Nanobody substitutions against Klebsiella YidP

The target is YidP, an HTH-type transcriptional regulator from Klebsiella, and the sequence used here may represent just one of its domains.

Target sequence: MGVTNYRNKVIEFTLLDAPPAIAQQLKIQPGEKVYYVRRLRLIDEVPILVENSYIPFATFPWLSVGNLEQSKFNYFKKECHITIIESHRSYTPVLATREQAELLQVAPNSLLLRVQSISYAQNRAIVDFSEIYQNTSKYNVKHITRR

The binder is a nanobody (VHH) of 126 residues, numbered sequentially along the chain rather than by an antibody convention.

Starting sequence: QVQLVESGGGLVQAGGSLRLSCAVSGRTDNILVTGWFRQAPGKEREFVAGIIWEGGTTYVADSAKGRFTISRDNAKNSVYLQMDSLKPEDTALYYCAARTVERTGSPRAGEVKIYWGQGTQVTVSS

Here is the predicted structure of the unmutated complex.
Amino acid sequence: MGVTNYRNKVIEFTLLDAPPAIAQQLKIQPGEKVYYVRRLRLIDEVPILVENSYIPFATFPWLSVGNLEQSKFNYFKKECHITIIESHRSYTPVLATREQAELLQVAPNSLLLRVQSISYAQNRAIVDFSEIYQNTSKYNVKHITRR
Amino acid sequence: QVQLVESGGGLVQAGGSLRLSCAVSGRTDNILVTGWFRQAPGKEREFVAGIIWEGGTTYVADSAKGRFTISRDNAKNSVYLQMDSLKPEDTALYYCAARTVERTGSPRAGEVKIYWGQGTQVTVSS
């Protein structure tokens, strides 16, 4: 790929009382405030993934849509002095929901890769729990084997 | 919308103290956090201190820790920055800011806005 036009489109940015399962994933108390963020990532205006993120409000009280349209982890590091030192990811093939198929411009029940990611800061606090649904048919990884 | 009016700036000798005030008026039921930023000549605006509207948790920049204290008067909707042990490098225009979340019926993301005051000058002489 010679040139890639990459952007994030924020499709939801709300403040919630953390649901119990989310509070458990973030290791915060139930009912503590979290941002719920949905972002669509586009390459050459083609949607390649949708990301649903839960981010603790108390750690990032000044987080904005503008920050989220750019690199959120870069914002964490440069403006909040919080460096992600470790991320734990799990990968699961799933079928697209109707909404996901519409967002990603794929056929109903297309195969997506779900990536669940928990990110740790330098003080070992969990600062991001994300579920990312990737379109596997529009993103090719070319592997060049040298013999 | 939210209106912010700063006061309390002025000229002070190094080692002195000032108390900045920010009167917050207009629509206040959707405020998430209020705080203070400053901008010295030729520098970018930088965060100084903030206070979360609900619960009152405070955040202070490293450059101000131990010297500056942010507080809020819930009854007056006012935010204060107590500045002690002032140094010449604290000279700047100080802005009050408030961050809100707009509860819209939009299918897009909820809109977060930042409102700024006009600023109050703090000058610390040696």
């Amino acid at each position: 790929m010679g040139v890639t036009n990459y952007r994030n489109k924020v499709i939801e940015f709300t403040l919630l009382d953390a649901p119990p399962a989310i509070a458990q994933q973030l290791k915060i108390q139930p009912g503590e405030k979290v941002y719920y963020v949905r972002r669509l990532r586009l390459i050459d205006e083609v949607p390649i993934l949708v990301e649903n993120s839960y981010i603790p409000f108390a750690t990032f009280p000044w987080l904005s849509v503008g920050n989220l349209e750019q690199s959120k982890f870069n914002y964490f590091k440069k403006e909040c002095h919080i460096t992600i030192i470790e991320s734990h990811r799990s990968y699961t093939p799933v079928l697209a929901t109707r909404e996901q198929a519409e967002l990603l411009q794929v056929a109903p029940n297309s195969l997506l890769l779900r990536v669940q990611s928990i990110s740790y800061a330098q003080n070992r606090a969990i600062v991001d729990f994300s579920e990312i649904y990737q379109n596997t048919s529009k993103y090719n990884v070319k592997h060049i084997t040298r013999r | 919308q939210v209106q912010l009016v700063e006061s309390g700036g002025g000229l002070v000798q190094a080692g002195g103290s000032l108390r900045l005030s920010c009167a917050v008026s207009g629509r206040t039921d959707n405020i998430l956090v209020t705080g203070w930023f400053r901008q010295a000549p030729g520098k970018e605006r930088e965060f100084v201190a903030g206070i979360i509207w609900e619960g009152g948790t405070t955040y202070v920049a490293d450059s101000a820790k131990g010297r500056f204290t942010i507080s809020r008067d819930n009854a007056k909707n006012s935010v204060y920055l107590q500045m002690d042990s002032l140094k010449p490098e604290d000279t700047a225009l100080y802005y009050c800011a408030a961050r809100t979340v707009e509860r819209t019926g939009s299918p897009r993301a909820g809109e977060v806005k930042i409102y700024w005051g006009q600023g109050t000058q703090v000058t610390v002489s040696s």

The site on the target takes in strand residues Glu12 to Asp17, Lys33, Tyr35 and Tyr36, helical residues Phe57, Ala58 and Glu79, and a loop running from Pro61 to Ser64. All structures here are computed, and the effect of each substitution is inferred from how well the predicted interface holds up, not from any measurement. Each mutant is made from, and compared with, the best design so far, which I call the incumbent. At first that is the starting nanobody, which cannot be placed on the target with confidence.

1. The first mutant combines Gly35 to Val in the binder's CDR1 with Pro107 to Met in CDR3, and the predicted effect is negative. One substitution adds a branched side chain where there was none, and the other frees a backbone that proline had constrained. Neither mutant nor parent docks reliably, so there are no contacts to explain the difference. The starting design remains the incumbent.

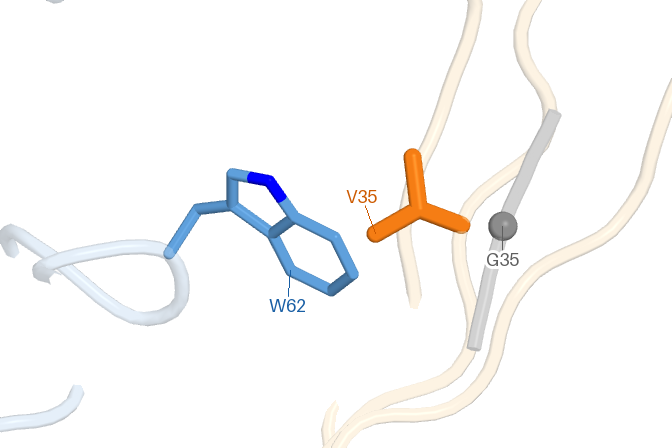
Binder Gly35 to Val near target Trp62, with the old residue in gray, the new one in orange and the target's residues in blue. These views use one predicted model apiece and draw its polar contacts as dashes; the text follows the consensus of the predictions, so the two can differ.

2. Ala97 to Leu with Arg108 to Pro, both in the binder's CDR3, is computed to be unfavorable. The pair adds bulk at the base of the loop and, farther along, trades a flexible, charged residue for a rigid one. The binding mode is still unresolved, and we cannot say which substitution is responsible. Both are dropped.

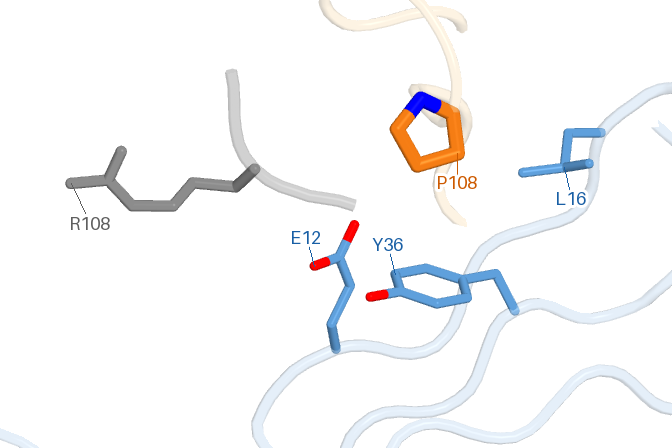
Binder Arg108 to Pro, with the old binder laid onto the new pose beside target Glu12, Leu16 and Tyr36.

3. For Ala109 to Arg in the binder's CDR3, the predicted effect is strongly positive. Where the alanine version had no dependable placement, the nanobody now settles on the target. Arg109 forms a salt bridge with target Glu12 and lies against target Thr14, Leu16 and Tyr36. Arginine suits such a surface, since its long stem can cover nonpolar atoms while its charged tip reaches the carboxylate. That combination probably anchors the loop, and this mutant becomes the incumbent.

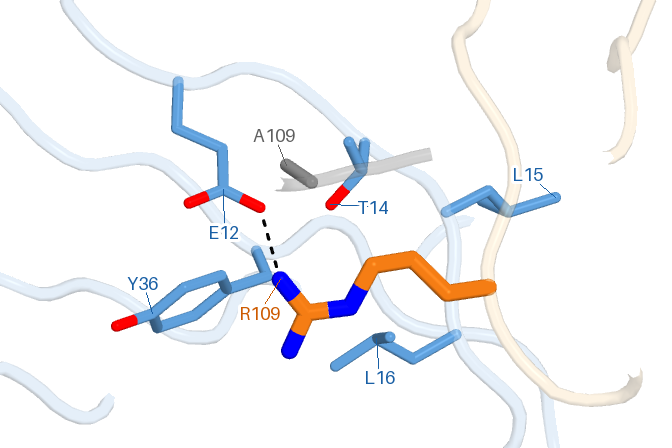
Binder Ala109 to Arg among target Glu12, Thr14, Leu15, Leu16 and Tyr36, with the old binder laid onto the new pose.

4. Ala97 to Ile, at the base of the binder's CDR3, is computed to be highly unfavorable. In the incumbent, the alanine methyl rests against target Trp62; with isoleucine, the complex is no longer predicted with confidence. The likely reading is that there is little spare room beside the indole ring. Leucine here was also part of an unfavorable mutant, which agrees with that idea, though it was not tested alone. Ala97 stays.

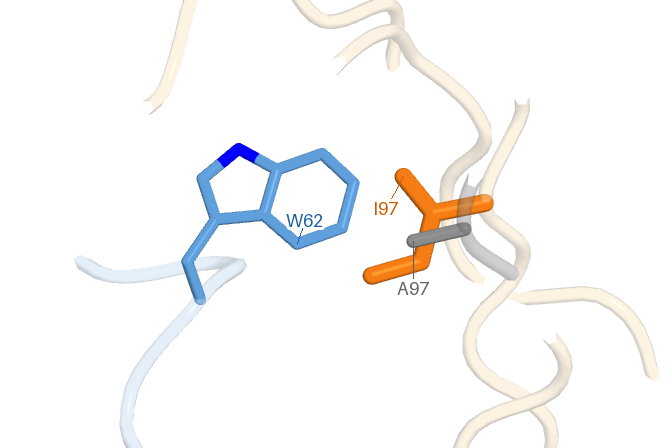
Binder Ala97 to Ile beside target Trp62.

5. Binder Thr34 to Asn in CDR1, together with Ile52 to Phe in CDR2, has a large positive predicted effect. Residue 34 only grazes target Trp62, before and after. Ile52 made a marginal contact with target Phe57, whereas Phe52 sits against target Phe57, Ala58 and Pro61. Nearby, binder Arg99 gives up a hydrogen bond to target Tyr35 and gains contact with target Phe57. A broad aromatic ring is a plausible match for this nonpolar patch, but the substitutions arrive together, so the gain belongs to the pair. Both go into the new incumbent.

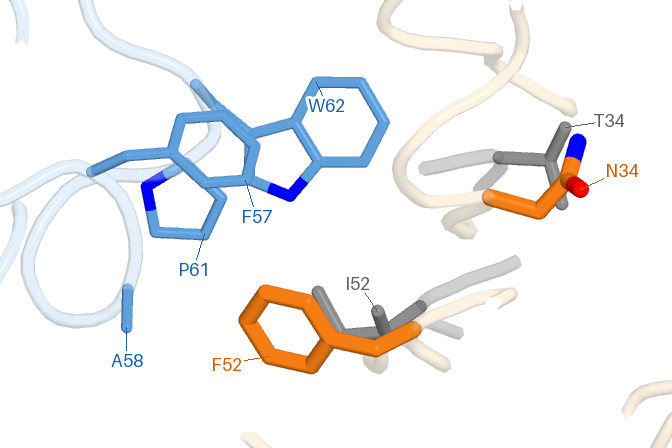
Binder Ile52 to Phe and Thr34 to Asn, with target Phe57, Ala58, Pro61 and Trp62.

6. Leu32 to Ser and Gly35 to Pro, both in the binder's CDR1, are computed to be very unfavorable together. Leu32 had been lying against target Lys33 and Phe57, and Gly35 just brushing target Trp62; the mutant has no trustworthy docking geometry. Serine gives up most of leucine's nonpolar surface, while proline removes a backbone NH and restricts the chain. Either could account for the loss, and neither is kept.

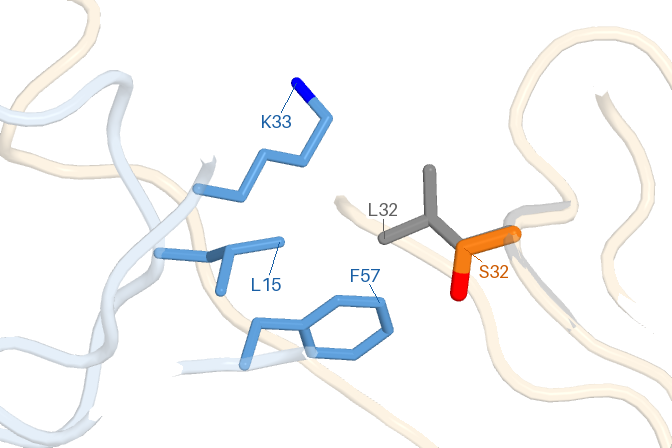
Binder Leu32 to Ser, laid onto the earlier design's pose near target Leu15, Lys33 and Phe57.

7. With binder Gly35 to Asp in CDR1 and Gly110 to Asp in CDR3, the predicted effect is sharply negative. In the incumbent, Gly35 is at the edge of target Trp62, and Gly110 makes a main-chain hydrogen bond with the backbone of target Leu15. The mutant's placement becomes uncertain. A carboxylate is costly to bury, and one at 110 might also be repelled by the acidic residues of the target strand, but we cannot separate the two substitutions. Both glycines are retained.

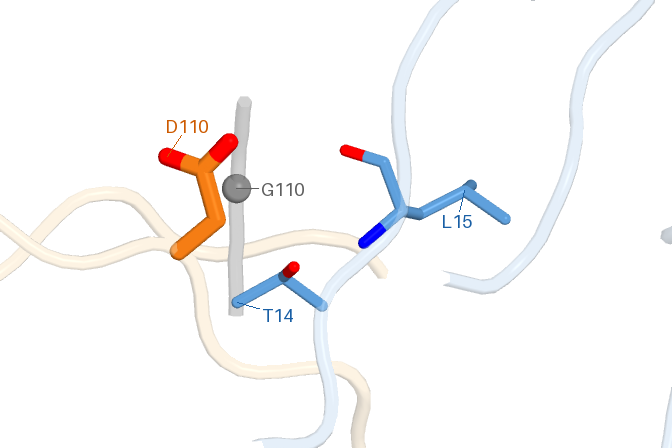
Binder Gly110 to Asp, laid onto the earlier design's pose beside target Thr14 and Leu15.

8. Arg99 to Ser in the binder's CDR3 is computed to be unfavorable. The arginine lies against target Phe57 and Trp62 and hydrogen-bonds to the backbone of target Pro61 and Leu63. Serine keeps the Trp62 contact and the bond to Pro61 but loses Phe57 and Leu63. Binder Val33 picks up a contact with target Pro61, which evidently does not compensate. Short reach may be part of the problem, as may the missing charge. The incumbent keeps its arginine.

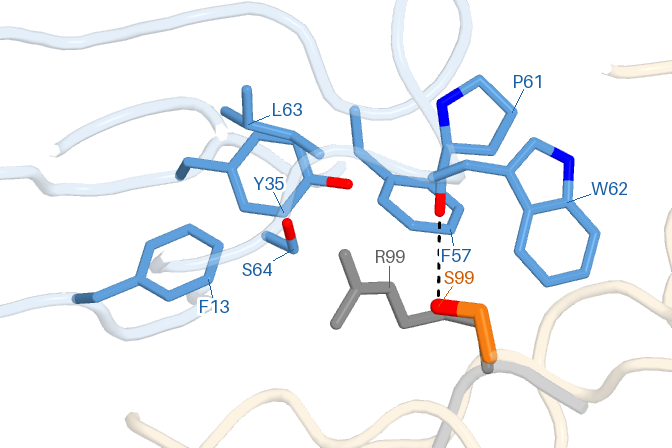
Binder Arg99 to Ser, with target residues including Phe57, Pro61, Trp62 and Leu63.

9. Ala98 to Val, also in the binder's CDR3, is computed to be roughly neutral. Both side chains make only glancing contact with target Trp62, so position 98 seems able to take extra bulk in a way that 97 cannot. Binder Arg99 recovers its hydrogen bond to target Tyr35 with no evident benefit, a reminder that an added bond need not improve an interface. The incumbent is unchanged.

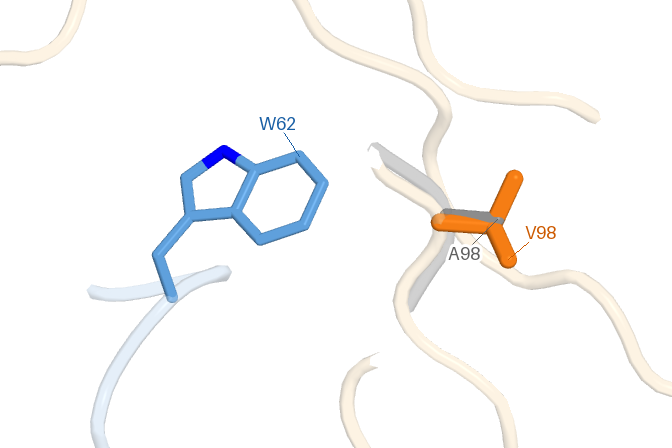
Binder Ala98 to Val near target Trp62.

10. The predicted effect of Phe52 to Met, in the binder's CDR2, is negative. Methionine still reaches target Phe57 and Pro61 but loses Ala58, and elsewhere binder Arg109 loses a hydrogen bond to target Thr14. A slender, flexible chain presumably covers this patch less well than a flat ring. This single substitution supports a real contribution from Phe52 in mutant 5, although it says nothing about Asn34. Phenylalanine stays.

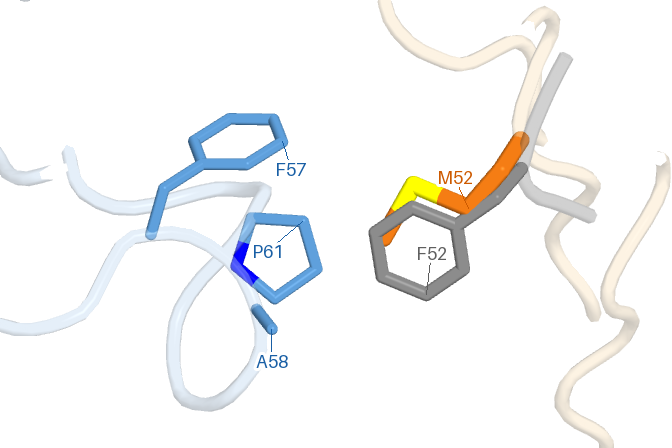
Binder Phe52 to Met, with target Phe57, Ala58 and Pro61.

11. Val112 to Pro in the binder's CDR3 is computed to be favorable. Valine contacts target Phe13, Leu15 and Tyr35, and proline keeps these while adding Thr14. Its compact, nonpolar ring appears to fit closely against the strand. Proline also limits backbone motion, which may help hold CDR3 in its bound shape. The substitution is carried forward in the new incumbent.

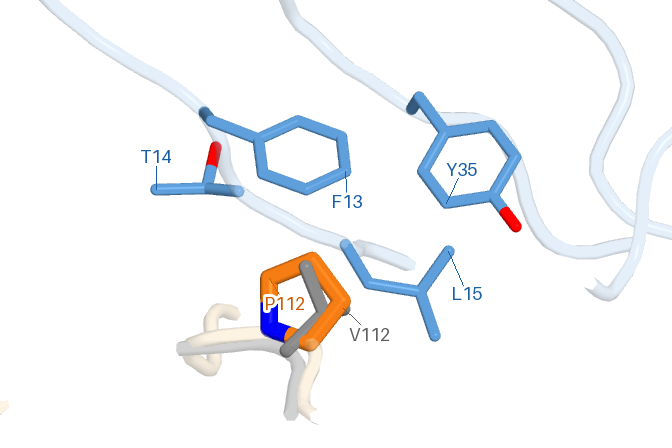
Binder Val112 to Pro, with target Phe13, Thr14, Leu15 and Tyr35.

12. Changing the binder's CDR3 residue Arg99 to Gln has a negative predicted effect. Glutamine preserves the contacts with target Phe57 and Trp62 and the hydrogen bonds to the backbone of target Pro61 and Leu63, so the contacts alone do not explain the result. Both glutamine and serine lack the positively charged guanidinium group, which can interact well with backbone carbonyls and aromatic faces. That may be what matters here, and Arg99 is again retained.

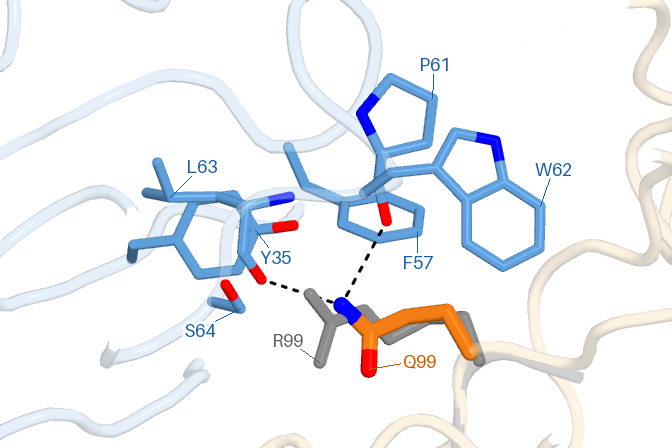
Binder Arg99 to Gln, with target residues including Phe57, Pro61, Trp62 and Leu63.

13. Gly110 to Asn in the binder's CDR3 makes essentially no predicted difference. The main-chain hydrogen bond to target Leu15 survives, while binder Arg109 gains packing against target Glu12 and binder Pro112 loses its contact with target Leu15. So glycine is not required at 110. Since asparagine is about the size of aspartate, the trouble in mutant 7 more likely came from the charge here, from the substitution at 35, or from both. The incumbent stands.

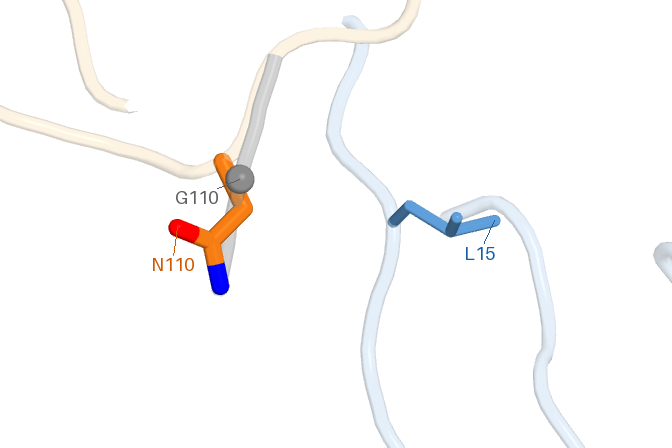
Binder Gly110 to Asn beside target Leu15.

14. For Val33 to Asn in the binder's CDR1, the computed effect is about nil. Valine touches target Phe57 and Trp62, and asparagine touches only Trp62. The lost contact seems dispensable, perhaps because other binder side chains, such as Leu32 and Arg99, also cover target Phe57. With nothing gained, Val33 remains.

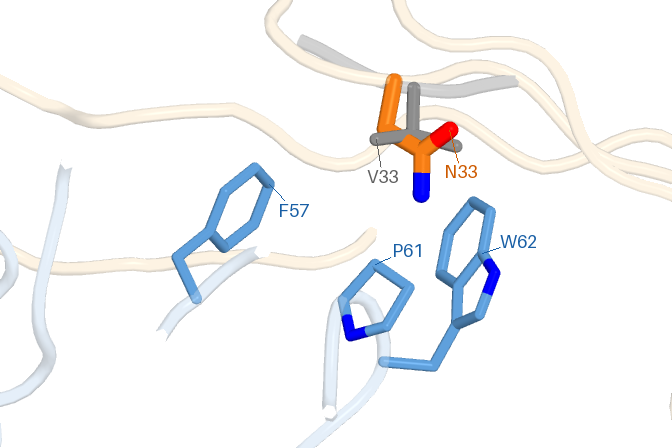
Binder Val33 to Asn, with target Phe57, Pro61 and Trp62.

15. Binder Trp53 to Val in CDR2, combined with Arg108 to Ser in CDR3, leaves the prediction much as it was. Position 53 has no consistent contact with the target in either form, and both residues at 108 merely skim target Leu15, Leu16 and Asp17. These large side chains appear to be peripheral, in contrast to the closely engaged Arg109 next door. Neither substitution is adopted.

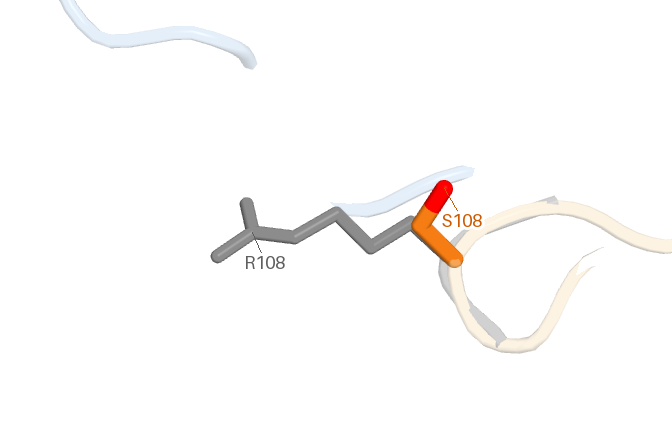
Binder Arg108 to Ser, with no target residue close enough to be drawn.

The best design overall is mutant 11, which carries Thr34 to Asn, Ile52 to Phe, Ala109 to Arg and Val112 to Pro. Its predicted interface is confident and far better than that of the starting nanobody.

Final sequence: QVQLVESGGGLVQAGGSLRLSCAVSGRTDNILVNGWFRQAPGKEREFVAGIFWEGGTTYVADSAKGRFTISRDNAKNSVYLQMDSLKPEDTALYYCAARTVERTGSPRRGEPKIYWGQGTQVTVSS

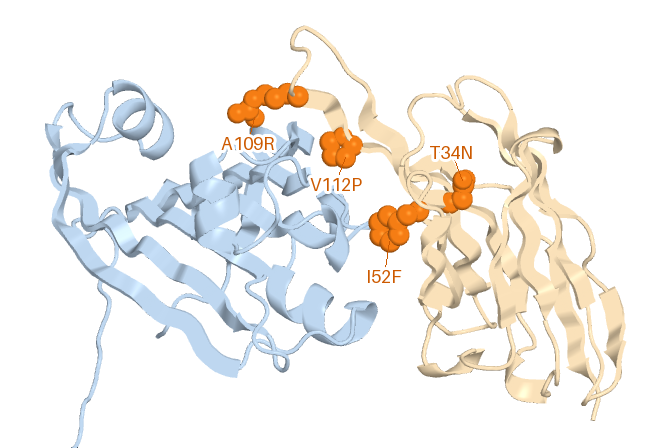
The whole final complex, with the target in pale blue, the binder in pale orange and the side chains that differ from the start as orange spheres.

The predictions favor a binder that engages two neighboring features of YidP. Along the strand from target Glu12 to Leu16, they favor arginine at binder position 109 to pair with Glu12 and hydrogen-bond to Thr14, a backbone at 110 that can bond to Leu15, and proline at 112 against the strand and target Tyr35. At the patch formed by target Phe57, Ala58, Pro61 and Trp62, they favor an aromatic ring at binder position 52, arginine at 99 to reach the loop backbone, and a small residue at 97. Binder Phe37, Phe47, Tyr59 and Ile114 also surround target Trp62, and binder Val101 meets target Leu15, though none of these was varied.

The substitutions to avoid are those that add bulk at binder position 97, remove the arginine at 99 or give up the ring at 52. Gly35 and Leu32 are prudently left alone, and an acid at 110 is suspect, although this evidence comes only from paired substitutions. Positions 33, 53, 98 and 108 tolerate the replacements that proved neutral, but gain nothing from them. Like charges remain close between binder Glu44 and target Glu79, and between binder Arg103 and target Lys33, and whether relieving them would improve predicted binding is untested.